Researcher: The target is HutD from Paracoccaceae: MRILGCSDYREMPWANGKGVTVELAKAMRHGRLLWRLSMAVVAEDGPFSIFPDIERNLTVLDGAGFRLLGEAIDLDCQPLRPVAFAGDIPVSAVIYGGVSTDFNVMTDRALPLPEVAVSSGQLAAGGLLAMFALDKAVVNDAAVEPYGLALVEGAAQVIGRVLAVRLFV

The starting design is an 81-residue minibinder: MKIYTASDDEEDYDDQVAYMRRMIAELLKMIAEAAASDSPSAEAYAAYLIEQTEEMIDLFIDFLESGDEELFNEFFSAFGN

Here is the predicted structure of the unmutated complex.
Amino acid sequence: MRILGCSDYREMPWANGKGVTVELAKAMRHGRLLWRLSMAVVAEDGPFSIFPDIERNLTVLDGAGFRLLGEAIDLDCQPLRPVAFAGDIPVSAVIYGGVSTDFNVMTDRALPLPEVAVSSGQLAAGGLLAMFALDKAVVNDAAVEPYGLALVEGAAQVIGRVLAVRLFV
Amino acid sequence: MKIYTASDDEEDYDDQVAYMRRMIAELLKMIAEAAASDSPSAEAYAAYLIEQTEEMIDLFIDFLESGDEELFNEFFSAFGN
């Protein structure tokens, strides 16, 4: 089991100067991105990057949320309600009223889609569990700070609320 | 599979090059497909892809010259969320 806090994350300012992505963790295999966990602040309307052969799952963590628009996509990104979309289509955020922070799961399209949900209590073994603490939590008797991450290759017992991500790799 | 965080060991340079090269190649293919369409929405899409791809190519060239891992990390966020 691996426990990460905010000091373990990589901050990545955008080239346009309009925001920052915080990468929590990623997995690579033979020059391919298998999965990536990140957070970003959406402070104004704007386009998302294109990631060929990537499926995305996005959850608003804090703020009013935003609308995610493309030619054949119109998603209502509400707090703590995960949405899924293809990472290789052009989409833009339209903010509802203020700044939002979102949590992003990227997975290689060849993998089974991740399972993403707010959870607590007993989580069965299967794949890799990435548990993001929405508030201070305890995962398998280890403390996880707010916005901290626990990576578990097995069953997990959670005290508190997590955004639980099950990755199939 | 190797899991990476900011506090981990450096990623494999050859894997980083392979990833960046593949991403750029796929984006260029998407641009060519969009340019072959005769719809206004495909033209706007191609322009959007070109802007992102040019930024990523610049980062890739600089990475090949320096091996600076920060340039590889910027590749993931070069154009935004």
């Amino acid at each position: 089991m691996r426990i990460l806090g905010c000091s373990d994350y990589r901050e990545m300012p955008w080239a346009n100067g309009k925001g920052v992505t915080v990468e929590l963790a990623k997995a690579m295999r033979h020059g391919r991105l298998l999965w990536r966990l990140s957070m970003a602040v959406v402070a104004e309307d704007g386009p998302f990057s294109i990631f060929p052969d990537i499926e995305r799952n996005l959850t608003v963590l804090d703020g009013a949320g935003f609308r995610l628009l493309g030619e054949a996509i119109d998603l209502d990104c509400q707090p703590l309600r995960p949405v899924a979309f293809a990472g290789d289509i052009p989409v833009s955020a339209v903010i509802y009223g203020g700044v939002s922070t979102d949590f992003n799961v990227m997975t290689d399209r060849a993998l089974p889609l991740p399972e993403v949900a707010v959870s607590s209590g007993q989580l069965a073994a299967g794949g890799l569990l990435a548990m993001f603490a929405l508030d201070k939590a305890v995962v398998n008797d280890a403390a996880v700070e707010p916005y901290g991450l626990a990576l578990v290759e097995g069953a997990a017992q959670v005290i508190g609320r997590v955004l639980a991500v099950r990755l199939f790799v | 599979m190797k899991i990476y965080t900011a506090s981990d060991d450096e990623e494999d340079y050859d894997d980083q090059v392979a990833y960046m090269r593949r991403m750029i190649a796929e984006l260029l293919k998407m641009i060519a497909e969009a340019a072959a369409s005769d719809s206004p929405s495909a033209e706007a899409y191609a322009a959007y892809l070109i802007e992102q791809t040019e930024e990523m190519i610049d980062l890739f060239i600089d990475f090949l010259e320096s091996g600076d891992e920060e340039l590889f990390n910027e590749f993931f966020s070069a154009f935004g969320n």

How does it sit?

Modeller: Every structure and binding outcome here is a computer prediction, with no laboratory measurement behind it. The binder's opening strand pairs with the target's strand at K26 and M28. Its first two helices cover a nonpolar patch around target I50 and P52, and its third rests F76 against target K26, L33 and R36. At the tail, binder N81 hydrogen-bonds to target S49, R56, D102 and N104.

Researcher: The first candidate changes I to L at position 3, A to M at position 6 and F to E at position 76. Is it a predicted improvement?

Modeller: No, it's a large step backward. Binder L3 only grazes target W35, where isoleucine packed. M6 loses alanine's backbone bond to target D8 and shifts toward R2 and L4. E76 replaces aromatic packing with salt bridges to target R10 and K26, but sits near the negative E23. Strand pairing with target M28 also goes. The blame can't be assigned to any single change.

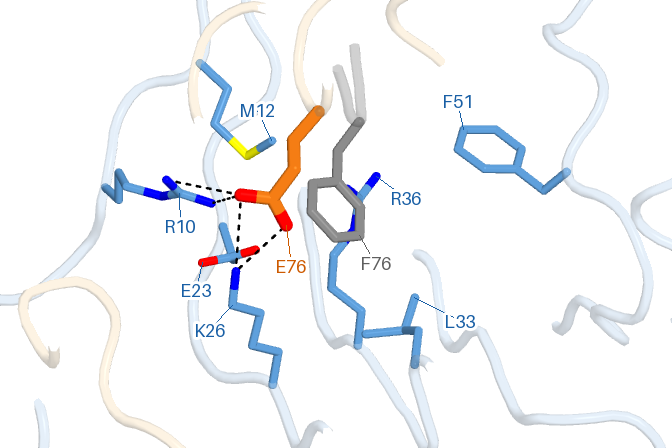
F to E at position 76, with the old side chain gray, the new one orange and target residues, including R10, E23 and K26, blue. In every panel, a dashed line is a polar contact in that particular model; the text counts only contacts that most of the models share.

Researcher: Can Y to R at position 48, in the second helix, be regarded as beneficial?

Modeller: No, it is predicted to be inconsequential. Arginine keeps tyrosine's packing on target P47 and P90 and its bond to the F48 backbone, giving up I50. Its long carbon chain probably stands in for the ring. The starting design remains the incumbent.

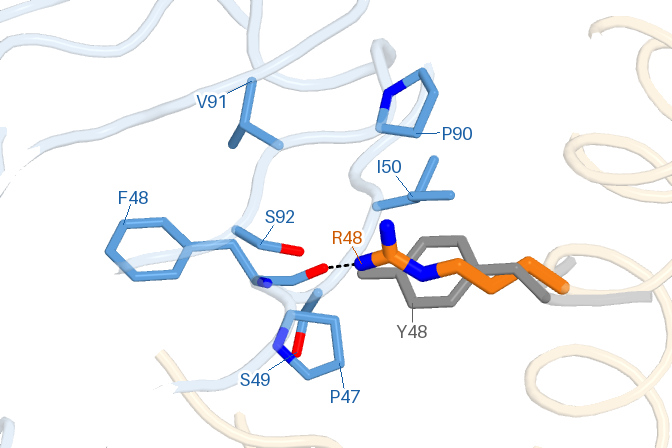
Y to R at position 48, with target P47, F48, I50 and P90.

Researcher: With M to F at position 1, can the binder out-bind the incumbent?

Modeller: No, the prediction is a tie. Phenylalanine covers target A27, L34 and V169 as methionine does, and adds R29. The larger nonpolar group fits but brings no evident gain, so methionine stays.

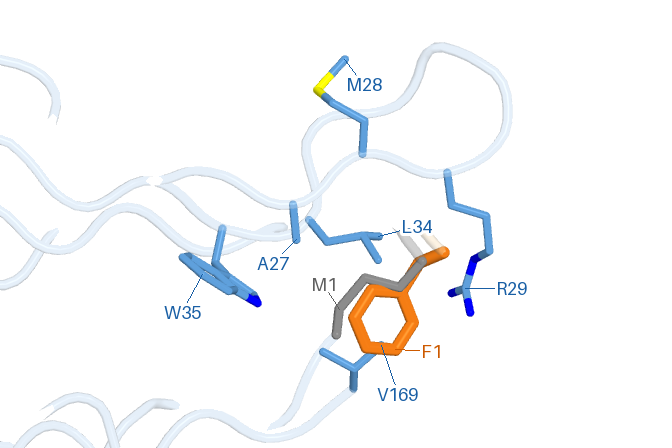
M to F at position 1, with target A27, R29, L34 and V169.

Researcher: Is A to G at position 78, in the tail, an improvement?

Modeller: No, predicted binding is on par. Alanine only brushes target A15, while the more flexible glycine forms a backbone hydrogen bond with it. Some packing on target R32, L33 and S49 disappears elsewhere, perhaps offsetting that. The change is not kept.

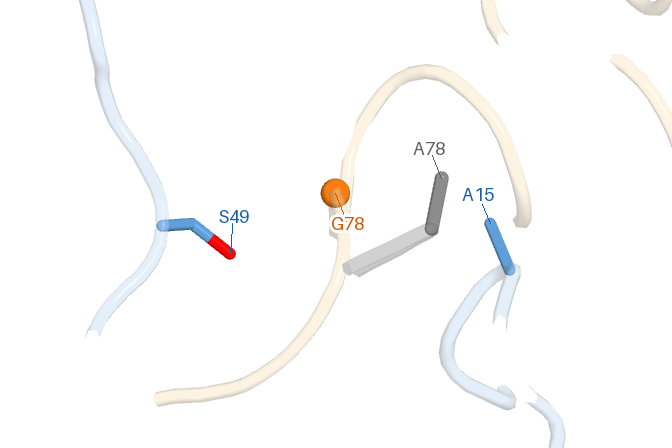
A to G at position 78, with target A15 and S49.

Researcher: Does E to P at position 11, in the loop before the first helix, benefit binding?

Modeller: Yes, it is predicted to be beneficial, and this becomes the incumbent. Glutamate's salt bridge to target K26 goes, and proline makes only glancing contact with M28. Meanwhile binder E10 pairs with target R10, and binder F72 packs on target M28. Proline restricts the backbone, so it may hold the loop in a useful shape.

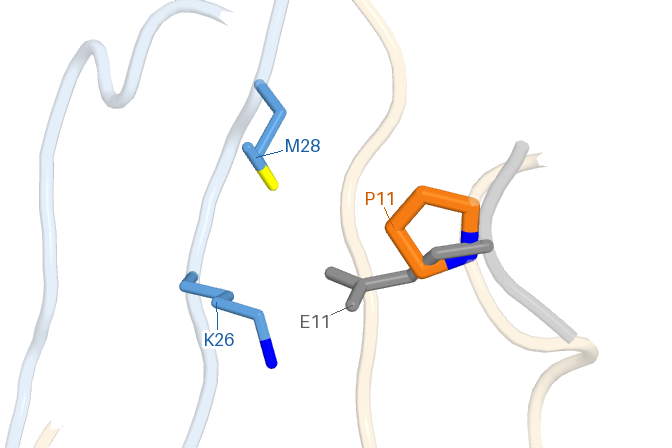
E to P at position 11, with target K26 and M28.

Researcher: Can A to I at position 6, just after the strand, out-bind that incumbent?

Modeller: No, it falls far short in the prediction. Alanine bonds to the backbone of target D8 and packs on Y9 and R10, whereas isoleucine ends up against R2 and L151. Binder K2 loses its pairing with target M28, and binder M1 leaves target A27 and L34. The earlier methionine at position 6 came with similar disruption, suggesting that bulk here dislodges the strand.

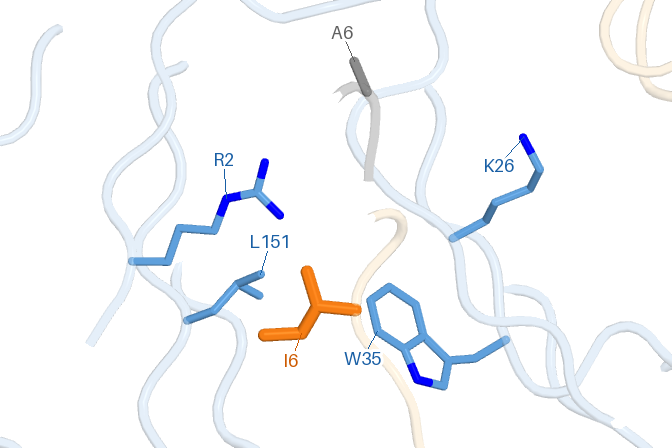
A to I at position 6, with the old binder laid onto the new pose near target R2 and L151.

Researcher: Is F to W at position 76, in the third helix, an improvement?

Modeller: No, it's a predicted step backward. Tryptophan keeps contact with target K26, L33 and R36 but exchanges M28 for M12. Farther off, binder Y48 and Q52 lose their bonds to the target backbone at F48 and I50. The bigger ring may nudge the helices out of position.

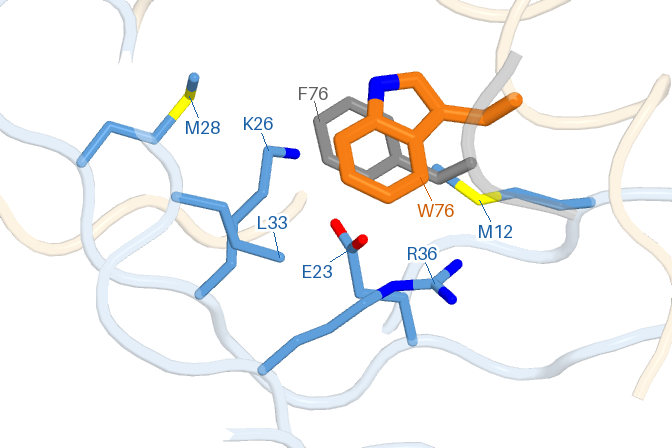
F to W at position 76, with target M12, K26, M28, L33 and R36.

Researcher: Can M to R at position 1 be regarded as beneficial?

Modeller: No, it is expected to be detrimental to binding. Methionine's packing on target A27, L34 and V169 vanishes, and arginine finds no lasting partner. A positive side chain probably suits neither that nonpolar patch nor the neighbouring target R29.

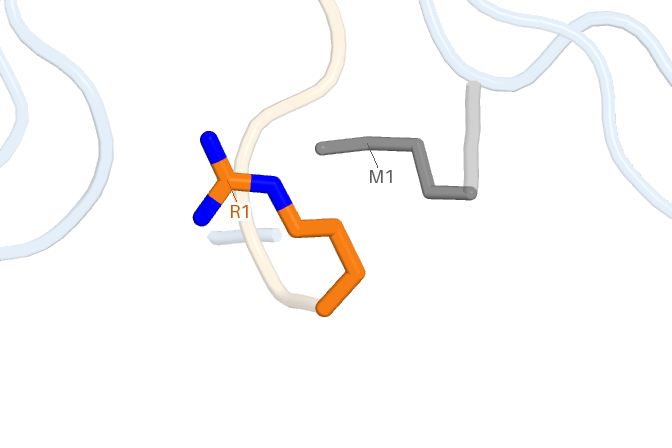
M to R at position 1, with the old binder laid onto the new pose and no target residue near enough to draw.

Researcher: With Y to S at position 48, can the candidate out-bind the incumbent?

Modeller: No, they tie in the prediction. Serine is too short to keep tyrosine's packing on target P47 and I50 or its bond to the F48 backbone. Those contacts appear dispensable, though the incumbent keeps its tyrosine.

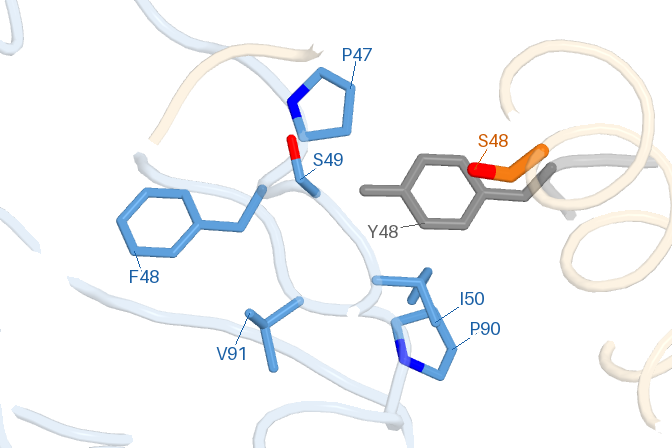
Y to S at position 48, with target P47, F48 and I50.

Researcher: Take I to L at position 3, D to L at position 15 and L to D at position 27 together. An improvement?

Modeller: No, predicted binding is on par, although the pose shifts. Binder position 3 moves from target W35 to R10. L15 still packs on target H30 and G31 but lacks aspartate's hydrogen bond, and D27 gives up most of leucine's contact with target I50 and P52. New packing by binder Y4 on target R2, A25 and W35 may compensate. None of these changes is carried forward.

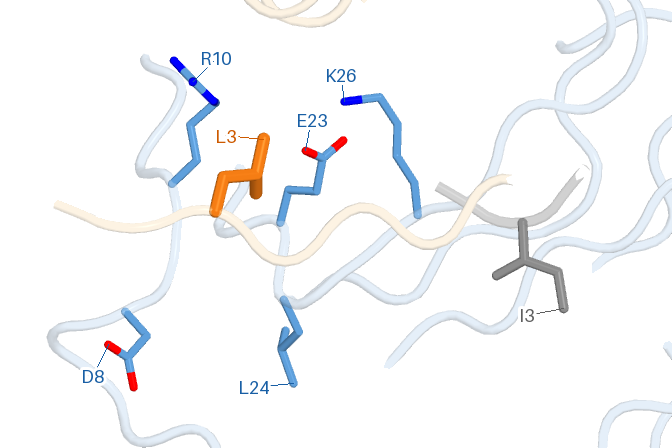
I to L at position 3, with the old binder laid onto the new pose near target D8, R10 and L24.

Researcher: Is M to D at position 1 beneficial?

Modeller: No, it is computed to be inconsequential, so methionine stays. Aspartate loses target A27 and V169, keeps L34 and forms a salt bridge with R29. This position seems to accept either nonpolar packing or a complementary charge, and arginine achieved neither.

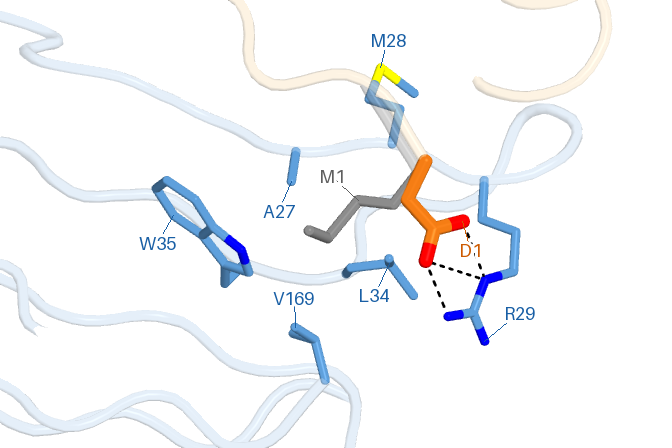
M to D at position 1, with target R29, L34 and V169.

Researcher: Can R to M at position 22, in the first helix, out-bind the incumbent?

Modeller: No, a tie is predicted. Arginine packs against target R32 despite their like charges, while methionine makes no stable contact. Relieved repulsion and lost packing may cancel, and the incumbent stands.

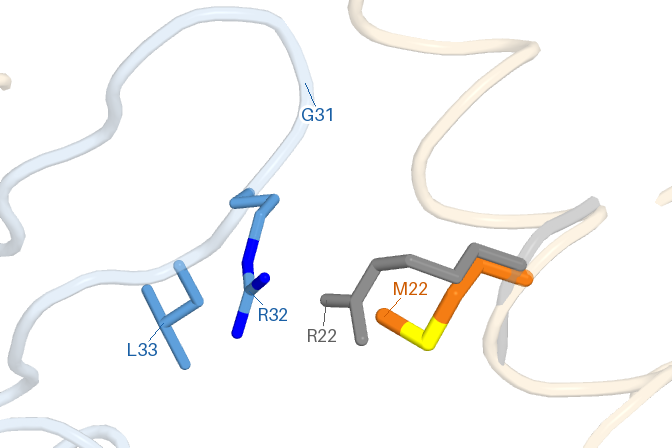
R to M at position 22, with target G31, R32 and L33.

Researcher: Is F to G at position 79, in the tail, an improvement?

Modeller: Yes, a predicted improvement, and it becomes the incumbent. Both residues bond to target S49 through the backbone, which needs no ring. Hydrogen bonds from nearby binder residues to target A15, R36 and N104 actually disappear, so the contacts don't explain the gain. Glycine may simply let the tail settle with less strain.

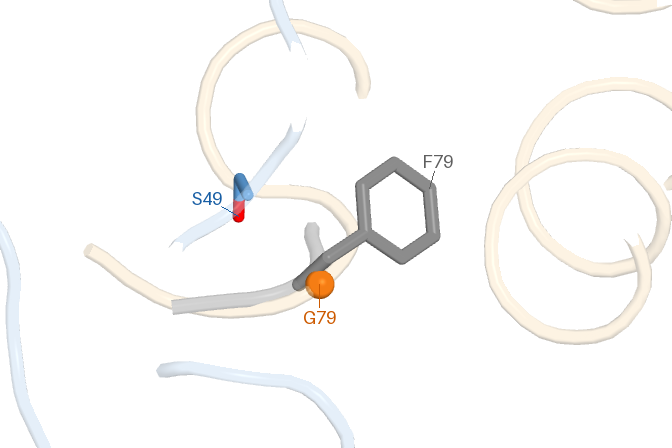
F to G at position 79, with target S49.

Researcher: Can S to D at position 77, in the third helix, be regarded as beneficial?

Modeller: No, it is predicted to be detrimental. Serine lightly touches target M12, W14, T21 and R36. Aspartate adds a hydrogen bond to T21 and a salt bridge to R36, which look favorable. Possibly they don't repay the cost of stripping water from a charged group.

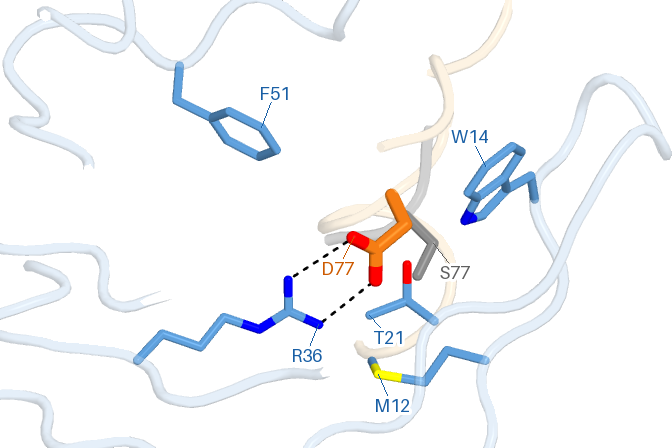
S to D at position 77, with target M12, W14, T21 and R36.

Researcher: Now Y to R at position 48, E to D at position 70 and N to L at position 73. Can this candidate out-bind the incumbent?

Modeller: Yes, it is predicted to, and it takes over as the incumbent. Binder R48 packs on target P47 and I50 and bonds to the backbone of V91, where tyrosine bonded to F48. D70 forms a salt bridge with target R10, where glutamate had no steady partner. L73 drops asparagine's contact with target R10 and offers M12 a nonpolar neighbour. Binder A6 also switches its backbone bond from target D8 to L24. Arginine alone was neutral in an earlier background, so the credit belongs to the combination.

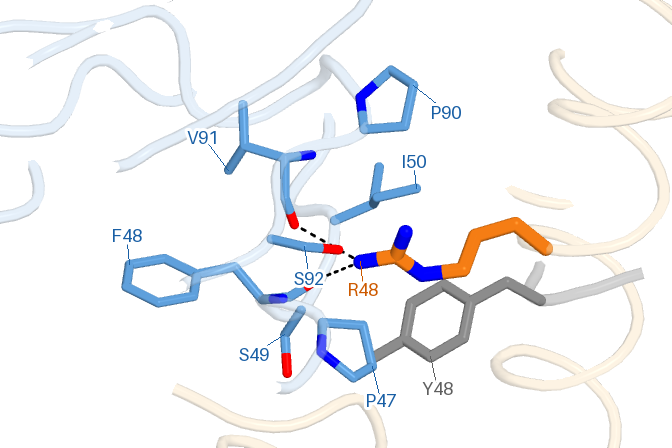
Y to R at position 48, with target P47, F48, I50 and V91.

Researcher: Is S to N at position 7, in the loop after the strand, an improvement?

Modeller: No, it's on par in the prediction, and serine stays. Asparagine keeps serine's contact with target D8 and reaches L4, while binder A6 loses its packing on target D8. That looks like an even exchange.

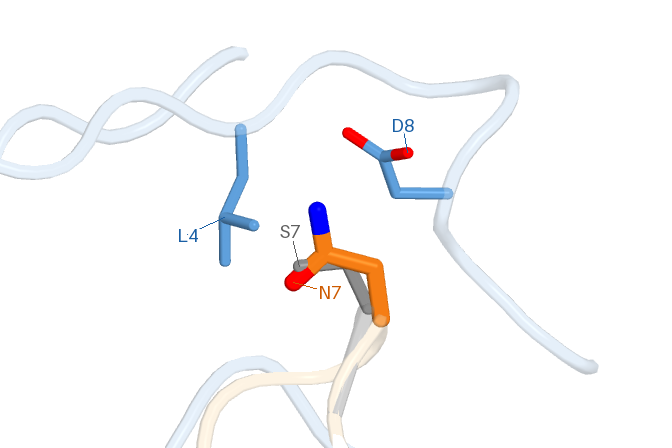
S to N at position 7, with target L4 and D8.

Researcher: Which design is best overall?

Modeller: The one carrying P11, R48, D70, L73 and G79. It is predicted to bind far better than the start, with a confidently modelled interface.

Its sequence is: MKIYTASDDEPDYDDQVAYMRRMIAELLKMIAEAAASDSPSAEAYAARLIEQTEEMIDLFIDFLESGDEDLFLEFFSAGGN

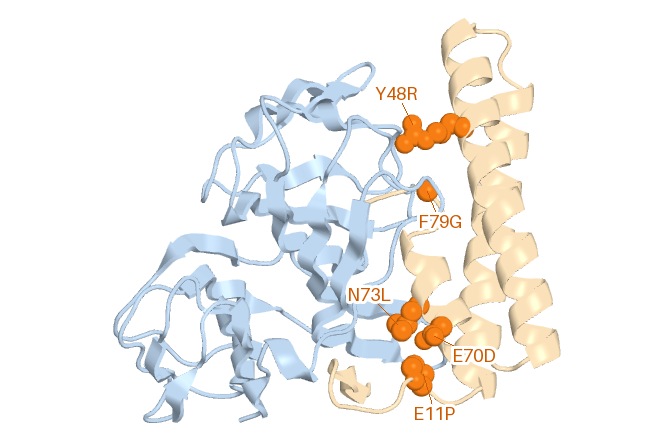
The whole final complex, with the target pale blue, the binder pale orange and side chains that differ from the start as orange spheres.

Researcher: What does this target want from a binder?

Modeller: The predictions favor an opening strand paired with target K26 and M28, with a small alanine at binder position 6. Position 1 can pack on target L34 and V169 or offer a negative charge to R29. They favor phenylalanine at 76 against target K26, L33 and R36, proline at 11 and glycine at 79. As a set, they favor arginine at 48, aspartate at 70 facing target R10, and leucine at 73 on target M12, though position 48 by itself is tolerant.

The best design also keeps binder M23, M30, Y45, L49 and Q52 over the target's I50 and P52 patch, and N81 bonded to target S49, R56, D102 and N104, although no candidate tests those positions. The predictions argue against bulk at 6, arginine at 1, tryptophan at 76 and aspartate at 77, even though that aspartate gains a salt bridge.